The target is a ryanodine receptor Ryr domain-containing protein.

Target sequence: MNQNIELIAKVCHSVNKAYCESINDFSQVDWEDAPEWQVDSAINGVKYHLENDVTPEQSHESWLKQKLEEGWVYGKEKDAELKTHPCIMRYDELPKRQQAKDKLFKSVVDSFKGQQHV

Starting nanobody, numbered sequentially along the chain: QVQLQESGGGLVQAGGSLRLSCAKSGRTISLIGMGWFRQAPGKEREFVAAIGLLSGRTNYADSVKGRFTILRDKGMNTAYLQMNSLEPEDTAVYYCAADADWPRDSDDADFWGQGTQVTVSS

A model of the two together, with the target as the first chain:
Amino acid sequence: MNQNIELIAKVCHSVNKAYCESINDFSQVDWEDAPEWQVDSAINGVKYHLENDVTPEQSHESWLKQKLEEGWVYGKEKDAELKTHPCIMRYDELPKRQQAKDKLFKSVVDSFKGQQHV
Amino acid sequence: QVQLQESGGGLVQAGGSLRLSCAKSGRTISLIGMGWFRQAPGKEREFVAAIGLLSGRTNYADSVKGRFTILRDKGMNTAYLQMNSLEPEDTAVYYCAADADWPRDSDDADFWGQGTQVTVSS
Repeated sequence: MNQNIELIAKVCHSVNKAYCESINDFSQVDWEDAPEWQVDSAINGVKYHLENDVTPEQSHESWLKQKLEEGWVYGKEKDAELKTHPCIMRYDELPKRQQAKDKLFKSVVDSFKGQQHV
Repeated sequence: QVQLQESGGGLVQAGGSLRLSCAKSGRTISLIGMGWFRQAPGKEREFVAAIGLLSGRTNYADSVKGRFTILRDKGMNTAYLQMNSLEPEDTAVYYCAADADWPRDSDDADFWGQGTQVTVSS
């Protein structure tokens, strides 16, 4: 299972890229060209969902609580000096396209959890 | 509050080596990645190297590939930049950056250090 974490992360990335293109967002590169932060983020997300049974809302709200405790506030752009972030809002206020990306990610990971059962 | 502190900068002759360190201190927060950026006088800040603290995957700017190596500590609180075969054009202020932004991550860092000067003399 752990040997396949990067494979699962690659599948998540490919699904996200296809979804983005379906809504005219062509900004995503192929996995082989993805920067390290994006690869590490996908691997982290795969590990997280393999080890925990939490919803995308729960993971977002946990992140939001930590950001608010650190003094971050909403801003159109992410800026570490100003501590602004465009996703400083409750999960149900996120754009529906972002919520869809989160659900697709979890659904992919969950399908590999099912492979442990015959 | 989380603080990043760089060290190891200084003056070195061309062809020489330096090793920069960046240590996280303050609140206990899980970091996803750490990296280095640099800014020479009159130029925009540019990416140098990054390492995924979970994956160990590294990424380097083309201008430093083969000369610079980014490393991480076992405790995942310190990143290092080993800079070999230094050239005068490597002269810049080097900034450490870190990201703890999952699941809302981007290539923009959450935390920045104050910078350390590296000067490569010919």

All structures and outcomes here are computational predictions, with no assay behind them.

## Round 1: R104Y

The first substitution is R104Y, in the binder's CDR3. The arginine lies against target H60, W63, C87 and Q98, forms a salt bridge with target D102, and hydrogen-bonds through its backbone to target H85.

The predicted outcome is a decline in binding. The variant cannot be placed reliably on the target. Tyrosine offers a broad surface but no positive charge, so it probably cannot replace arginine as the acid's partner. The starting nanobody remains the working design.

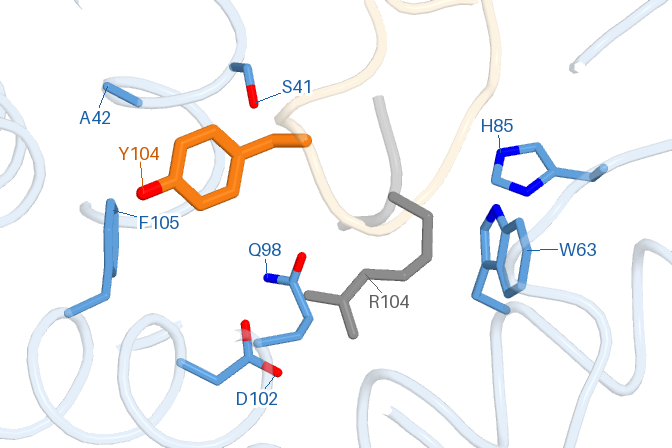
R104Y laid onto the earlier pose near target W63, H85, Q98 and D102, with the old side chain gray, the new one orange and target residues blue. Throughout, dashed lines are the polar contacts of just the one model drawn; only those that persist from model to model count as bonds in the text.

## Round 2: D107G

D107G removes a CDR3 side chain that rests against target W37.

Against the working design, this is predicted to make a much better binder. Glycine only grazes W37, so added contact there does not explain the gain. Holding a carboxylate against an aromatic ring may cost it favorable hydration, and glycine may also let the loop bend more comfortably. D107G is carried forward.

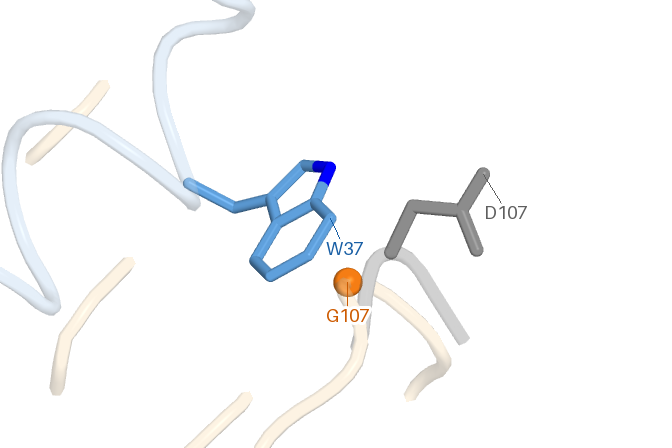
D107G beside target W37.

## Round 3: R104G

R104G strips away the binder's arginine, which keeps its earlier contacts in the working design and also hydrogen-bonds to target H60.

With glycine in place, the target is predicted to be engaged far less well, and no dependable pose emerges. The likely cost is both the salt bridge to target D102 and the long side chain that fills the space among target H60, W63, C87 and Q98. R104 stays.

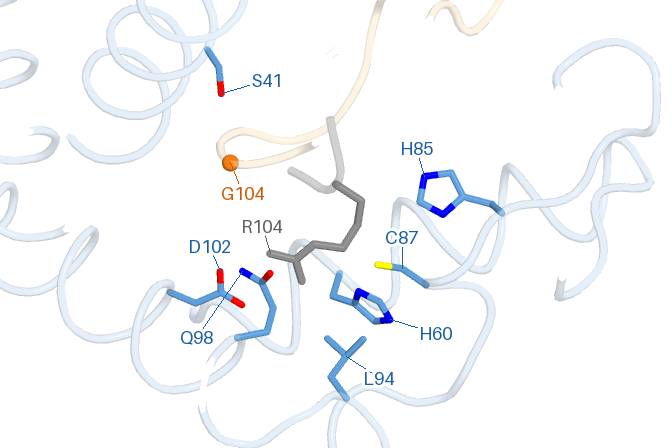
R104G overlaid on the earlier pose, with target H60, H85, C87, Q98 and D102.

## Round 4: L54F and S106R

This round pairs L54F in CDR2 with S106R in CDR3. The leucine contacts target D40, I43 and N44, and its backbone hydrogen-bonds to D40. The serine only brushes target W37 and K78.

If both substitutions were made, binding would probably be severely compromised. The model finds no convincing arrangement for the complex. A rigid ring may fit poorly in leucine's place, or arginine may be repelled by target K78, but the pair cannot tell us which matters. Neither is kept.

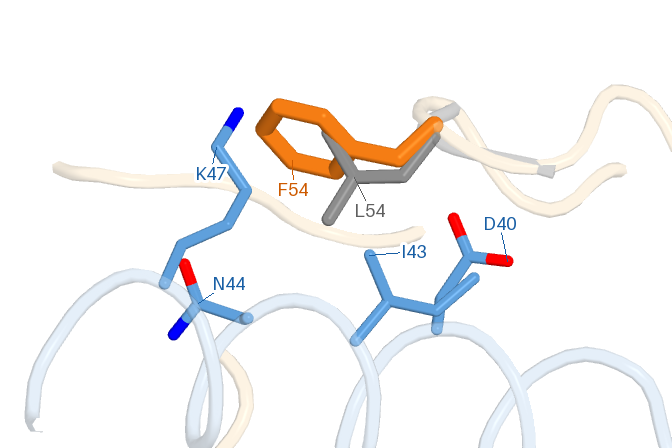
L54F superimposed on the earlier pose, near target D40, I43, N44 and K47.

## Round 5: D108A

D108A shortens a CDR3 residue that lies against target K78 and hydrogen-bonds to it through the backbone.

With alanine in place, predicted binding is about the same as for the working design. Both interactions survive, which suggests that this position needs its main chain more than its charge, even beside a lysine. The working design keeps D108.

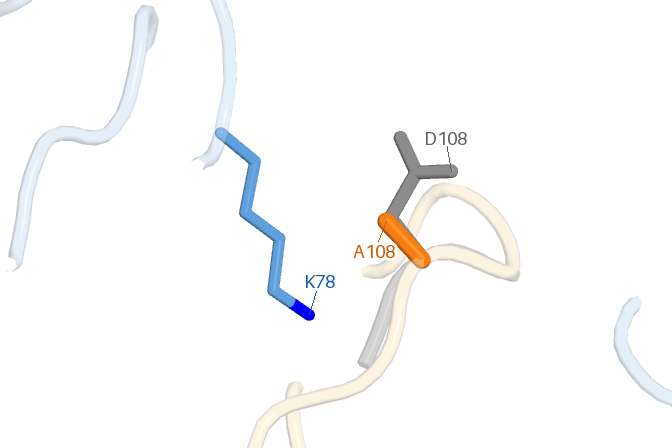
D108A next to target K78.

## Round 6: I32R

I32R puts a positive charge in CDR1, where the isoleucine touches target D40.

Given this substitution, the variant is expected to fall far short of the working design. Its position on the target becomes uncertain. Although a nearby acid can favor arginine, this site probably suits a compact nonpolar side chain and has little room for a long charged one. I32 is retained.

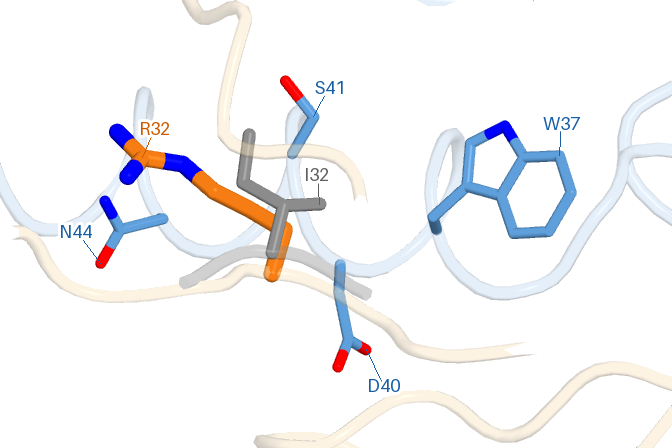
I32R among target W37, D40, S41 and N44.

## Round 7: W102F

W102F reduces the size of an aromatic residue in CDR3. The tryptophan sits against target G45, Y48 and S59.

The modelled result is a decline in binding. Phenylalanine still meets G45 and Y48 but no longer reaches S59. Binder I32 gains contact with target S41, and binder R104 with target H85. However, backbone hydrogen bonds are lost from binder D101 to target W63 and from R104 to H85. The larger indole seems to fill the site better and help seat the surrounding loop, so W102 stays.

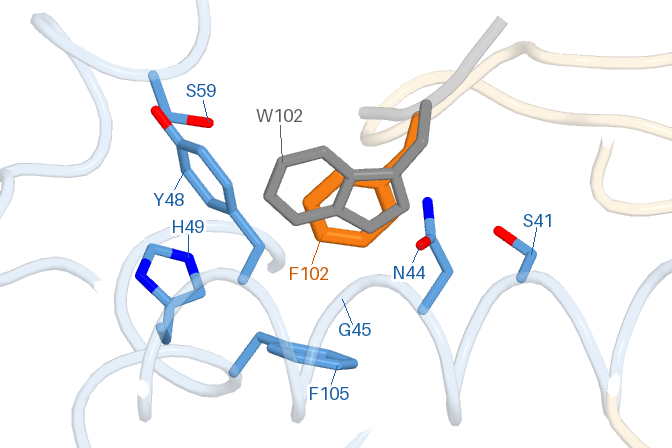
W102F with target G45, Y48, S59 and their neighbors.

## Round 8: G107Y

G107Y places an aromatic ring at the CDR3 position where glycine makes only glancing contact with target W37.

Compared with the working design, the variant is predicted to be a much poorer binder. It has no trustworthy pose, and so gives no evidence of ring stacking with W37. Since glycine outperforms both aspartate and tyrosine, the loop probably needs either clearance or glycine's backbone freedom here. G107 remains.

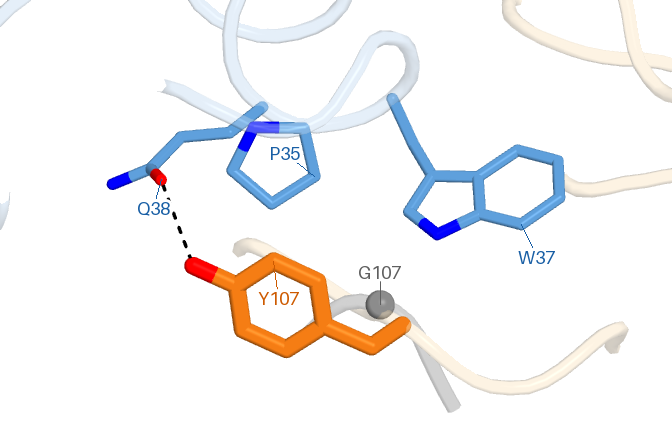
G107Y near target P35, W37 and Q38.

## Round 9: R57Y

R57Y alters a CDR2 arginine that hydrogen-bonds to the backbone of target W31 and A34 and lies along target E36 and V39.

With tyrosine in place, the modelled engagement of the target is far worse, and the complex is poorly defined. Arginine can donate hydrogen bonds to several carbonyls at once, and its charge suits this acidic stretch of the target. A tyrosine hydroxyl is unlikely to do the same job. The substitution is dropped.

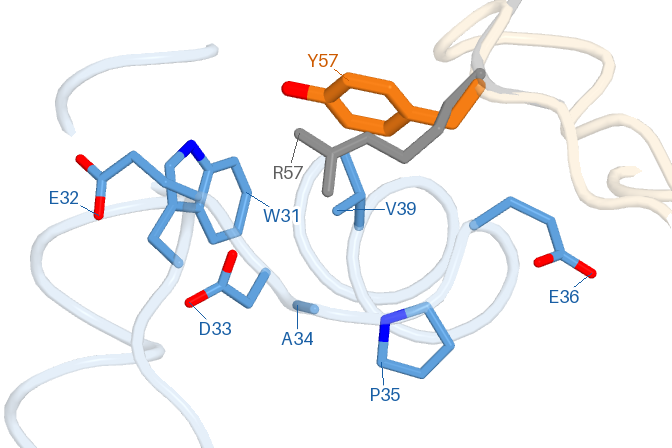
R57Y laid onto the earlier pose, alongside target W31, A34, E36 and V39.

## Round 10: L53W and D108A

L53W in CDR2 is combined with D108A in CDR3. The leucine's backbone hydrogen-bonds to target D40, while the aspartate contacts target K78 and makes its own backbone hydrogen bond there.

With these substitutions, binding would probably be improved. Both new residues preserve the old interactions. Binder I32 gains contact with target W37 and N44, while binder L54 stops resting against D40.

Because D108A alone is neutral on the same background, L53W is the likelier cause, though the two may cooperate. The tryptophan adds no target contact of its own and may instead help settle the neighboring CDR1. Both substitutions enter the working design.

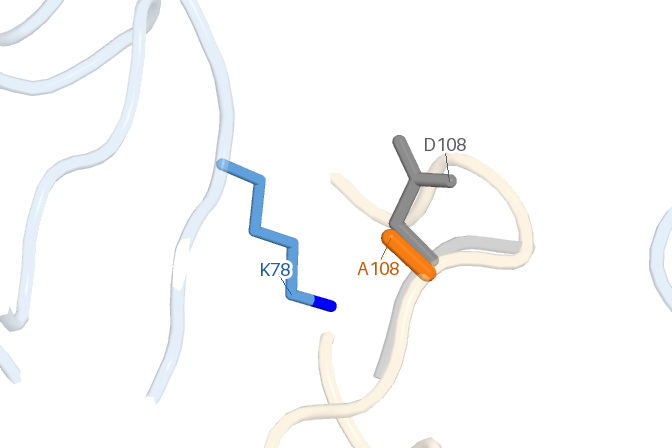
D108A beside target K78.

## Round 11: I32T and L54K

I32T and L54K make two nonpolar binder positions polar. I32 now nestles among target W37, D40, S41 and N44. L54 touches target I43 and keeps its backbone hydrogen bond to D40.

With the pair in place, predicted binding is much weaker than for the working design. No reliable binding mode is found. Losing nonpolar surface against this target helix is a plausible cause, but the effect cannot be assigned to either substitution. Both are discarded.

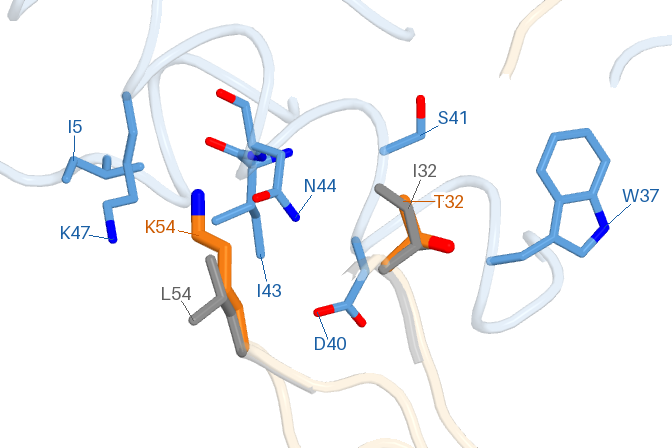
I32T and L54K overlaid on the earlier pose, with target W37, D40, S41, I43 and N44.

## Round 12: G33A

G33A adds a methyl group to a CDR1 residue that has no consistent contact with the target.

This variant is expected to surpass the working design. The alanine makes only faint contact with target E36, which does little to explain the gain. It may fill a small gap or restrict the backbone next to binder I32. G33A is carried forward.

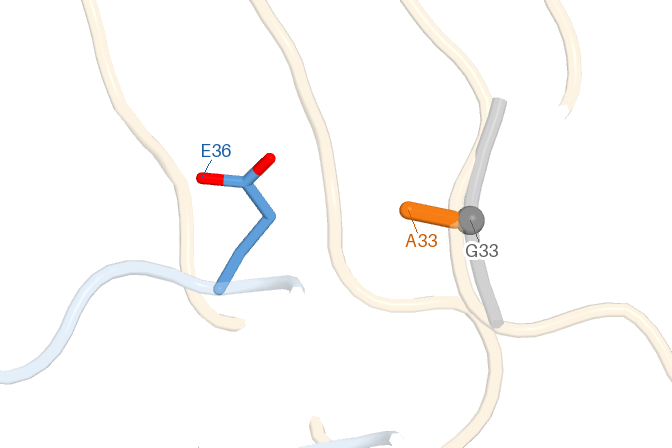
G33A near target E36.

## Round 13: S55R

S55R enlarges a CDR2 serine that hydrogen-bonds to target D40 through both its backbone and its hydroxyl.

The computed outcome is a steep decline in binding. Arginine forms salt bridges with target E36 and D40 and touches target V39 and I43, but the serine's hydrogen bonds disappear. The binder also loses A50's contact with E36, L54's backbone bond to D40, and R57's bond to the backbone of target W31.

The long side chain appears to push CDR2 out of its close fit, costing more than the new charge pairs return. S55 stays.

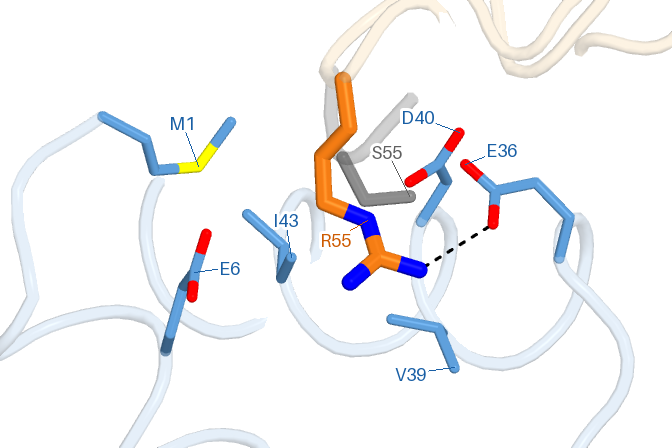
S55R with target E36, V39, D40 and I43.

## Round 14: L54K and R104L

L54K is now paired with R104L. In the binder, L54 contacts target I43 and bonds to the target's D40 through its own backbone. R104 occupies the site around target H60 and W63 and pairs with target D102.

Against the working design, the pair is predicted to leave a far poorer binder, with no well-defined pose. Leucine at 104 cannot form a salt bridge, which fits the earlier losses there, but L54K may contribute too. The working design is unchanged.

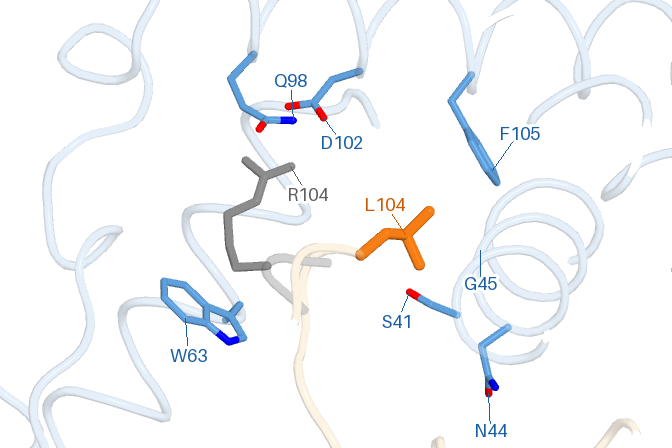
R104L superimposed on the earlier pose, near target S41, W63, Q98 and D102.

## Round 15: I32W

I32W introduces a large ring system into CDR1, where isoleucine fits among target W37, D40, S41 and N44.

With tryptophan in place, the target is expected to be engaged much less well. The model cannot settle on a complex. Arginine and tryptophan differ in chemistry but are both larger than isoleucine, so crowding is the simplest explanation for both results. I32 is kept.

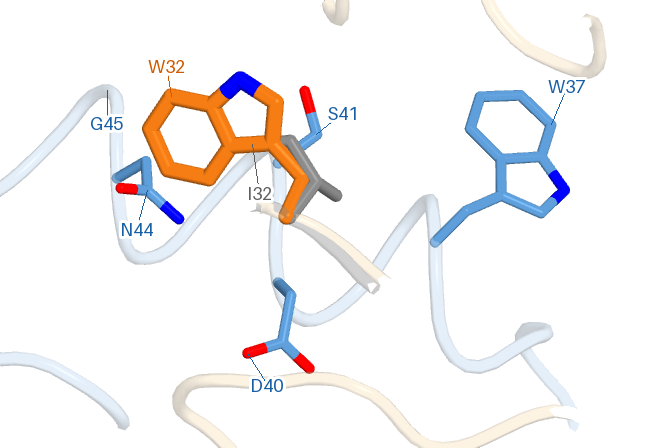
I32W laid onto the earlier pose, among target W37, D40, S41 and N44.

## Round 16: G52D and R104D

G52D and R104D add acids to CDR2 and CDR3. The glycine lies just within reach of target E36 and D40. The arginine hydrogen-bonds to target H60 and H85 and forms the salt bridge with target D102.

If both were made, binding would probably be badly compromised. The predicted placement is unreliable. Each new aspartate would face an acidic part of the target, so repulsion is plausible at either site, on top of the loss of arginine's contacts. Neither is adopted.

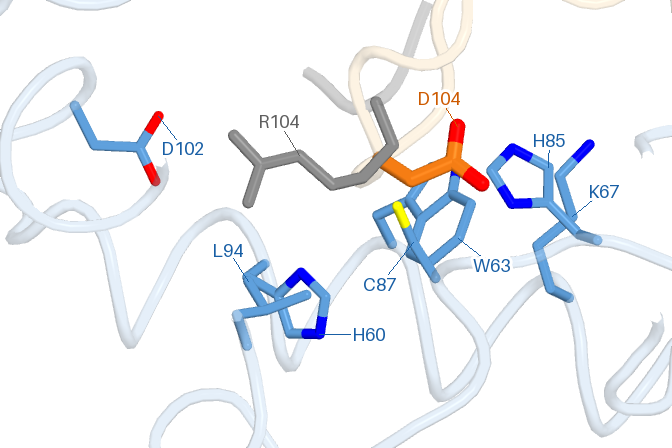
R104D overlaid on the earlier pose, with target H60, W63, H85 and D102.

## Round 17: G52R and D99L

G52R in CDR2 comes with D99L in CDR3. The glycine skims target E36 and D40, and the aspartate makes marginal contact with target W37 and K78.

With these in place, computed binding is far weaker than for the working design, and no credible pose is obtained. Variants with either charge at position 52 fare badly, which may mean there is little room there. Each carries a second substitution, however, and here the loss of an acid near K78 could also matter. Both substitutions are dropped.

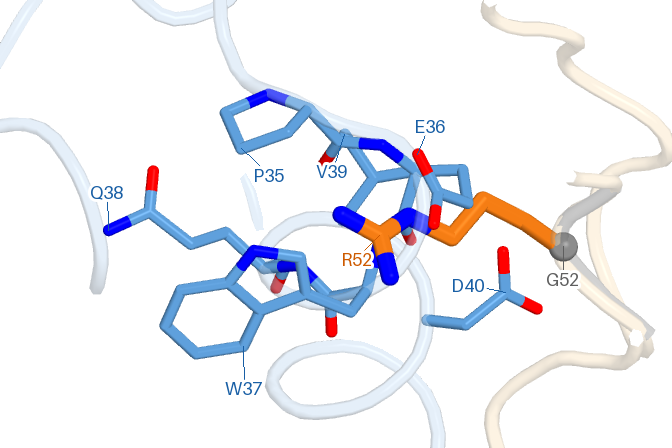
G52R superimposed on the earlier pose, near target E36, W37, V39 and D40.

## What the predictions favor

The best design comes from round 12 and carries G33A, L53W, D107G and D108A. It is predicted to bind far better than the starting nanobody, with a confidently modelled interface.

Final sequence: QVQLQESGGGLVQAGGSLRLSCAKSGRTISLIAMGWFRQAPGKEREFVAAIGWLSGRTNYADSVKGRFTILRDKGMNTAYLQMNSLEPEDTAVYYCAADADWPRDSGAADFWGQGTQVTVSS

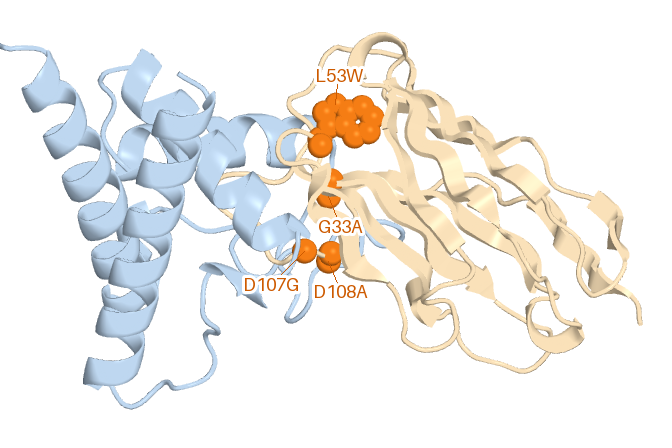
The final complex, with the target pale blue, the binder pale orange and side chains that differ from the start shown as orange spheres.

In CDR3, the predictions favor arginine at 104, reaching past target H60 and W63 to pair with target D102. They also favor tryptophan at 102, spanning target G45, Y48 and S59. Binder D101 and D110 complement target K67 and K78, although neither is tested by substitution. Glycine is preferred at 107, while 108 works through its backbone and accepts alanine.

Along the target helix bearing D40, the favored binder has a compact nonpolar I32 with alanine beside it at 33. The backbone of binder residues 53 to 55 and the S55 hydroxyl hydrogen-bond to D40, with tryptophan apparently helpful at 53. Binder R57 holds the target's backbone around W31 and A34.

The predictions argue against replacing R57 or R104, shrinking W102, or adding bulk at binder positions 32, 55 and 107. Paired substitutions suggest similar caution at 52 and 54. Above all, they favor preserving the close fit and its hydrogen bonds over adding a large side chain simply because an opposite charge or an aromatic ring lies nearby.